User: How can a minibinder grip a site where hydrophobic side chains lie among threonine hydroxyls, charged groups and exposed loop backbone? The target is a glutaredoxin domain-containing protein.

Target sequence: MKNCQIERRRQMKHSSTNSVIIYTTPTCPDCRALKTWLKEQDITFQERDLTDPSVMEEAKARTGVRVAPITIVGSQIFYGTFASQKPGLMAALDLSTPA

Starting binder: QSPLEILRILMRLLRKIIRRLRKGRSAEKYIKIFKRYVSKALHKPPSKEESRDAVREAERIKRRAERRGLTKAVKLVDMILFILQ

A model of the two together, with the target as the first chain:
């Protein structure tokens, strides 16, 4: 899927828990879907609003991505529609296939 | 709305905001609308080809805003430049 880019780094950890940061906008259906799904999985996340200029600057420096939503799990960056992000997020968050 | 239509609206709003800020007037109503269109553009940004003329115009606007000390306007122009590049 061309709309899901994964920048992968060697992981050097003994824990399945990663920090999760999401960059969203208020009027974005995929952002709402992403948040709803993360909550259903009991995943703690920080949300940053891309319509705040300082947050947009932060996202640019961190990711270079110009599409919302953006999800960062540890060192991995996912972006694009929620549907395109979901398989990679499940792997990065060590989640089973949804029932 | 196509990505190009959204871009045209963003540029029109940016110019309106700058005119108001130069006159010492509130632009908050237009900034709120501007941010709504930023959200739309981040969902489906214009292609690099669609963006080329707008990048040049935005860079010109940024230089003028910097010379005038319009810090808020510079931040809004940088948001547009982020979307376009």
């Amino acid at each position: 899927m061309k709309n899901c880019q994964i920048e992968r780094r060697r992981q050097m950890k003994h824990s399945s828990t990663n920090s999760v940061i999401i960059y969203t906008t208020p009027t974005c259906p995929d952002c709402r879907a992403l948040k709803t799904w993360l909550k259903e999985q009991d995943i703690t996340f920080q949300e940053r609003d891309l319509t705040d200029p300082s947050v947009m600057e932060e996202a640019k420096a961190r990711t270079g991505v110009r599409v919302a939503p953006i999800t960062i799990v540890g060192s991995q960056i996912f972006y694009g529609t929620f549907a395109s992000q979901k398989p990679g997020l499940m792997a990065a968050l060590d989640l089973s296939t949804p029932a | 709305q196509s990505p190009l239509e959204i871009l045209r609206i963003l540029m029109r709003l940016l110019r309106k905001i700058i005119r108001r800020l130069r006159k010492g007037r509130s632009a908050e109503k237009y900034i709120k609308i501007f941010k709504r269109y930023v959200s739309k553009a981040l969902h489906k940004p214009p292609s690099k080809e669609e963006s080329r003329d707008a990048v040049r115009e935005a860079e010109r606007i940024k230089r003028r805003a910097e010379r005038r000390g319009l810090t808020k306007a510079v931040k809004l122009v940088d948001m547009i430049l982020f979307i376009l590049q």

Advisor: It has to cover the nonpolar surface while giving partners to the polar groups it buries. At the start, binder helix 2 sets S39 against target T25 and T27, and L42 against target L50, M56 and R66. Helix 4 adds M79 and F82 around target M56. Every structure and effect discussed here is predicted, and none is measured.

User: Taking the best design so far as the template, what does F82K do?

Advisor: F82K is predicted to diminish binding sharply. The phenylalanine lies against target M56, K60, V65 and R66, whereas the variant has no reliable placement. Lysine probably removes nonpolar cover while adding positive charge beside basic residues.

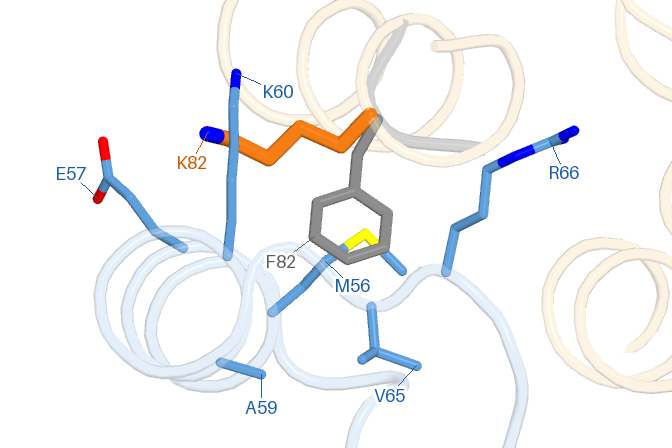
F82K, overlaid on the template's pose near target M56, K60, V65 and R66, with the old side chain gray, the new orange and target residues blue. Each close-up shows one of several predicted models, with close polar atoms joined by dashes; the discussion ignores those that don't recur across predictions.

User: What about S39N+Q85V?

Advisor: Predicted affinity decreases greatly. Binder S39 hydrogen-bonds to target T25 and T27, while terminal Q85 only grazes target R66. The variant's binding mode is uncertain, and the pair does not separate the two effects.

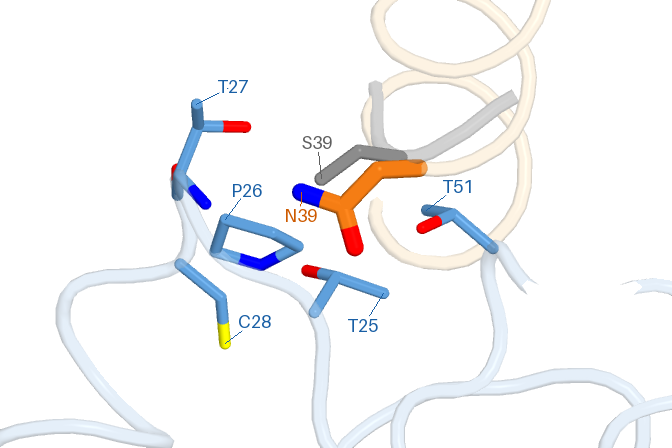
S39N, overlaid on the template's pose near target T25 and T27.

User: And S39Q+L42M?

Advisor: This pair is predicted to be very damaging, and no dependable complex emerges. Besides its nonpolar contacts, binder L42 makes a backbone-to-backbone hydrogen bond with target A68. Longer, more flexible side chains may upset this close fit.

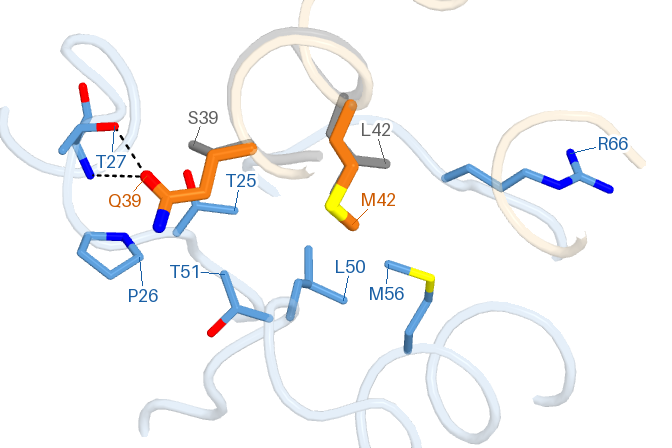
S39Q+L42M beside target T25, T27, L50 and M56.

User: How does I6V+H43Q fare?

Advisor: It is predicted to boost binding greatly and becomes the template. On helix 2, H43 only brushes target D30, whereas Q43 rests against target C28. Position 6, on helix 1, makes no lasting contact either way. Glutamine may suit this loop better, though its contribution is not isolated.

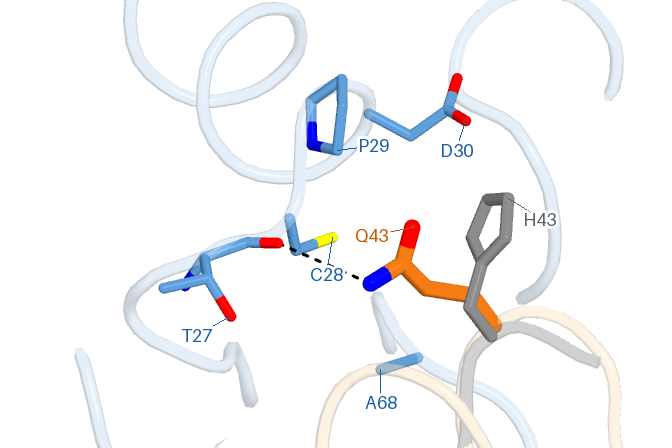
H43Q near target T27, C28 and D30.

User: What comes of S47D+L76Y?

Advisor: Predicted affinity increases, and both substitutions are kept. Binder loop position 47 skims target R66 before and after. On helix 4, Y76 reaches target P53, where leucine has no stable contact. Aromatic rings stack well on proline, and aspartate could complement the arginine, so either might help.

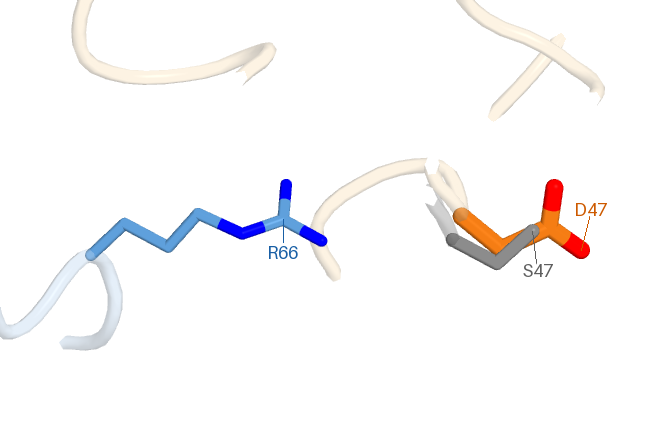
S47D beside target R66.

User: And V38Y+P45W?

Advisor: The pair is predicted to diminish binding severely. Y38, on helix 2, leans on target M56, which valine merely grazes, but W45 gives up proline's contacts with target R66 and V67. Binder P46 also loses its backbone hydrogen bond to R66. The added bulk may displace the binder's loop.

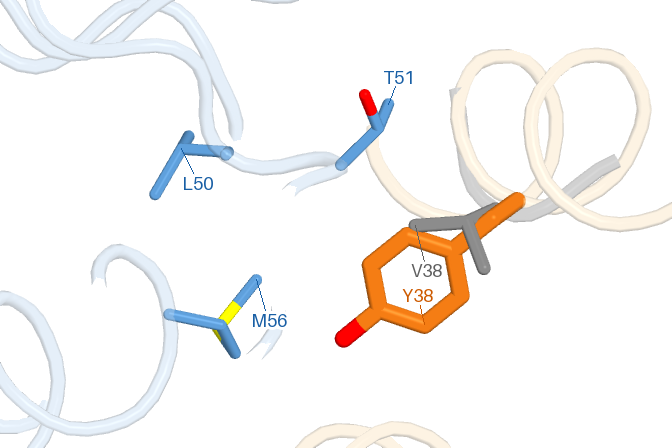
V38Y near target L50, T51 and M56.

User: What happens with L42F+P46D?

Advisor: Predicted affinity decreases steeply, and the variant cannot be placed with confidence. Phenylalanine may crowd leucine's space by target L50 and M56, or losing proline may loosen the backbone that bonds to target R66.

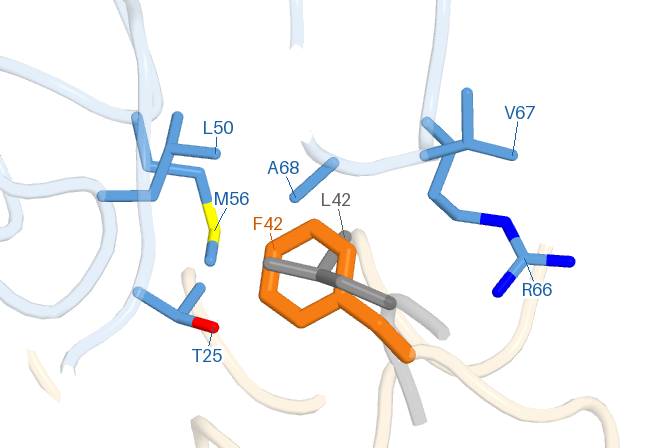
L42F among target L50, M56, R66 and A68.

User: How about Q43I+P45I?

Advisor: It is predicted to be highly damaging. In this template, Q43 touches target C28 and hydrogen-bonds to the T27 backbone; isoleucine does neither. I45 still meets target R66 and V67, but binder S39 and P46 lose their hydrogen bonds. Nonpolar contact apparently cannot replace that polar network.

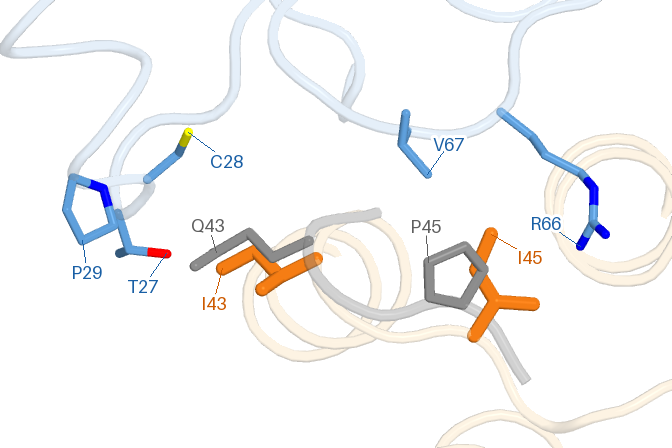
Q43I+P45I near target T27, C28, R66 and V67.

User: What does A58L do?

Advisor: A58L is predicted to be advantageous and joins the template. Neither residue at this helix 3 position has a persistent target contact. Elsewhere, binder K48 now meets target R66, and binder F82 trades R66 for target E57. Leucine may adjust the binder's internal packing, but the contacts do not establish a cause.

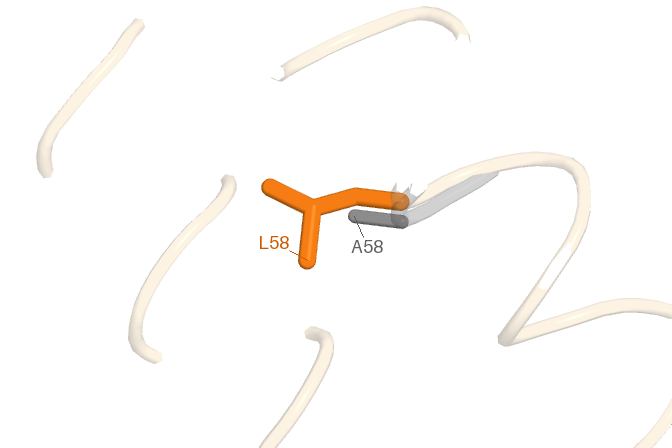
A58L, with no target residue close enough to draw.

User: And L42Y+M79S?

Advisor: Predicted affinity decreases markedly. Y42 still meets target L50 and M56, but bonds to the backbone of V67 instead of A68. S79 bonds to the target T51 backbone, surrendering methionine's packing against T51, P53 and M56. Binder P46 also loses its bond to target R66. The new hydrogen bonds seem poor compensation.

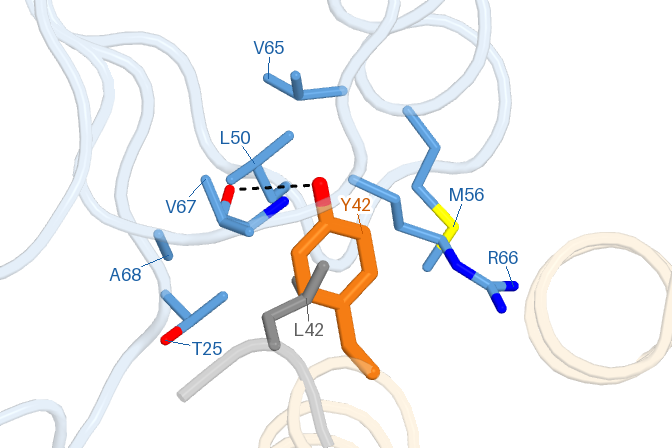
L42Y beside target L50, M56, V67 and A68.

User: What about S39N alone?

Advisor: By itself, S39N is predicted to diminish binding drastically, leaving no trustworthy bound arrangement. Serine's small hydroxyl bridges target T25 and T27, and the larger amide probably cannot fit there. This could also account for the S39N+Q85V result.

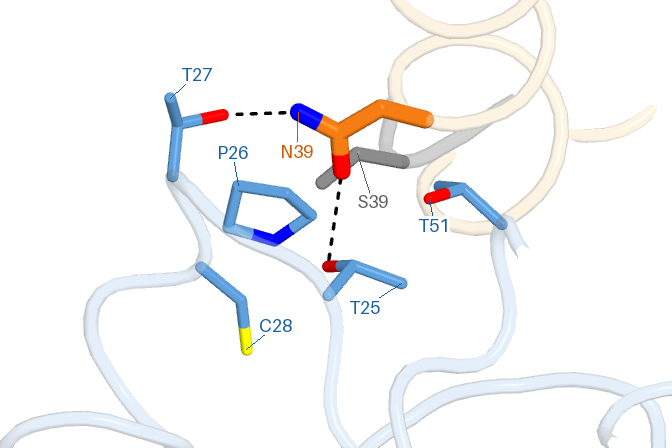
S39N next to target T25, P26 and T27.

User: How does K35T fare?

Advisor: It is predicted to be very damaging. Both lysine and threonine touch target T51 from helix 2, so the contacts do not explain this. One possibility is that β-branched threonine suits the helix poorly.

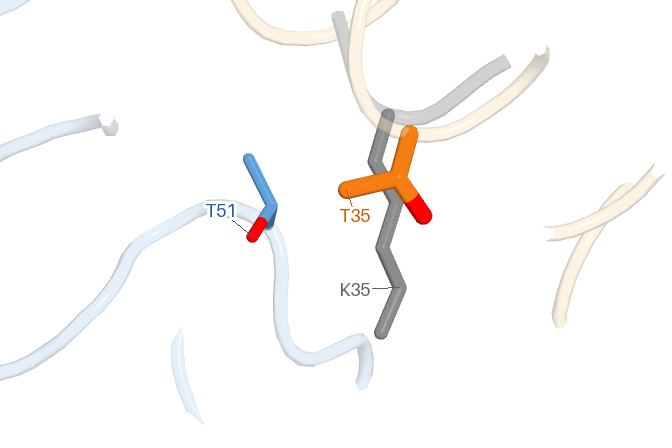
K35T beside target T51.

User: And L42H?

Advisor: Predicted affinity decreases greatly, with no well-defined complex. Leucine sits against target L50 and M56, where a flat, polar imidazole is probably a poor match in both shape and chemistry.

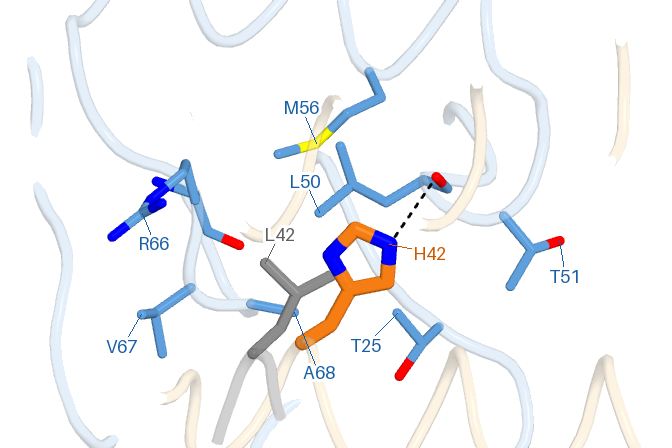
L42H among target L50, M56 and A68.

User: What does R22K change?

Advisor: R22K is predicted to be tolerated, with binding essentially unchanged, so the template keeps arginine. This helix 1 position stays positively charged and engages the target in neither form.

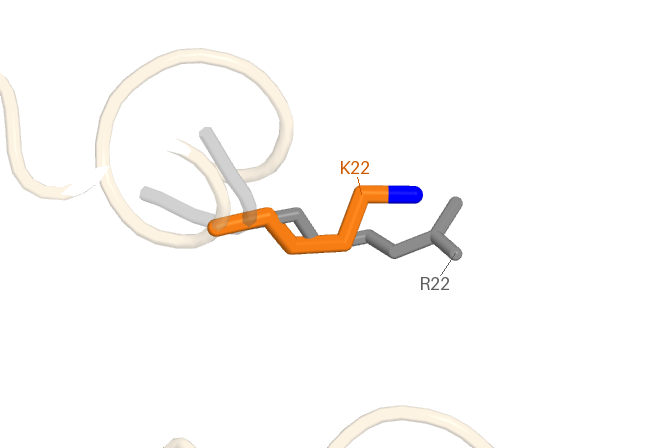
R22K, with no target residue near enough to show.

User: What about S39L+M79V?

Advisor: Together they are predicted to diminish binding heavily, and the variant's placement is unresolved. Leucine cannot reproduce serine's hydrogen bonds to target T25 and T27, and valine may be too short to span target T51, P53 and M56. Either could be responsible.

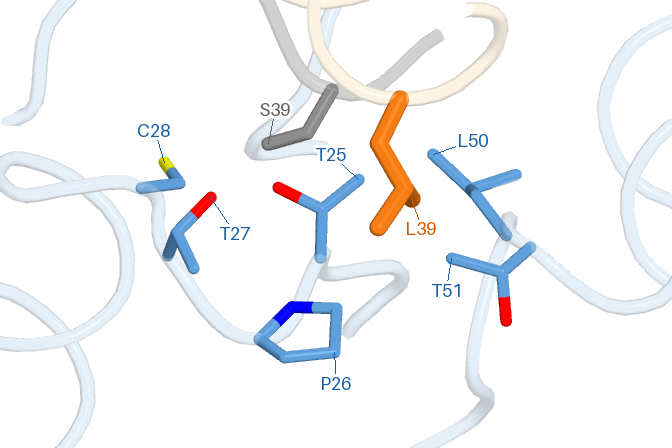
S39L near target T25, T27 and L50.

User: And Q43F+Q85E?

Advisor: This variant is predicted to be strongly damaging. E85 forms a salt bridge with target K60, where Q85 makes a backbone hydrogen bond. However, F43 leaves target C28, and binder S39 loses its bonds to target T25 and T27. Those losses plausibly outweigh the charge pairing.

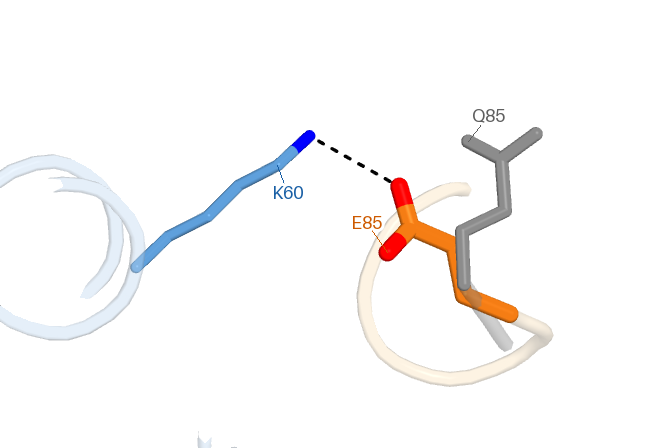
Q85E beside target K60.

User: How does K35R fare?

Advisor: Predicted affinity decreases sharply. Lysine simply rests on target T51, whereas arginine adds hydrogen bonds to it, contact with target D52 and a salt bridge to target D49. Meanwhile, binder P46 loses its bond to target R66, and binder K48 and K75 lose their packing against R66 and P53, respectively. Arginine may pull the binder out of position.

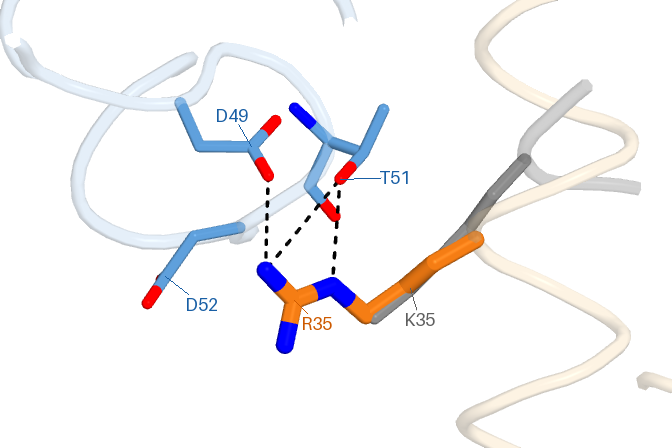
K35R near target D49, T51 and D52.

User: Which design is best overall?

Advisor: The template carrying I6V+H43Q+S47D+A58L+L76Y, whose predicted affinity is far above that of the start.

Its sequence: QSPLEVLRILMRLLRKIIRRLRKGRSAEKYIKIFKRYVSKALQKPPDKEESRDAVRELERIKRRAERRGLTKAVKYVDMILFILQ

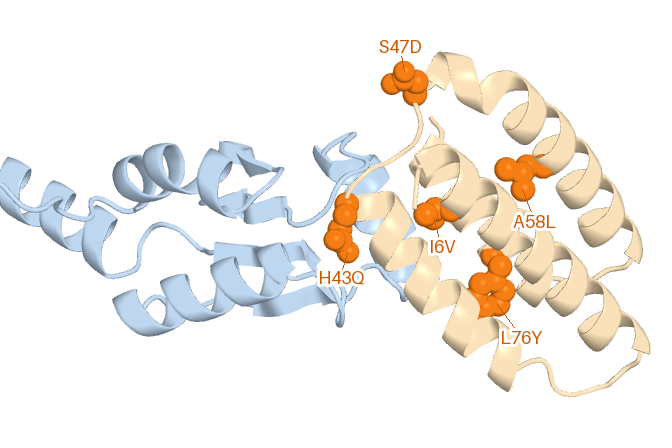
The final complex, with the target pale blue, the binder pale orange and the substituted side chains as orange spheres.

User: What does this target want from a binder?

Advisor: The predictions favor a nonpolar center with closely fitted polar contacts beside it. Binder L42, M79, F82 and I83 cover the patch around target M56, and L42 also pairs its backbone with target A68. Histidine at 42 and lysine at 82 are each strongly disfavored, while the other replacements at 42, and those at 79, fare poorly in pairs.

Against the target loop from T25 to C28, the predictions favor a small hydroxyl at binder position 39 and glutamine at 43. They also favor keeping binder P45 and P46 along target R66 and V67, and lysine at 35 by target T51. Leucine at 58 seems to help indirectly, while Y76 against target P53 is supported only together with D47, as Q43 is with V6.

They argue against enlarging position 39, making 43 hydrophobic, or gaining a salt bridge at the expense of the existing hydrogen bonds to target T25, T27 and R66.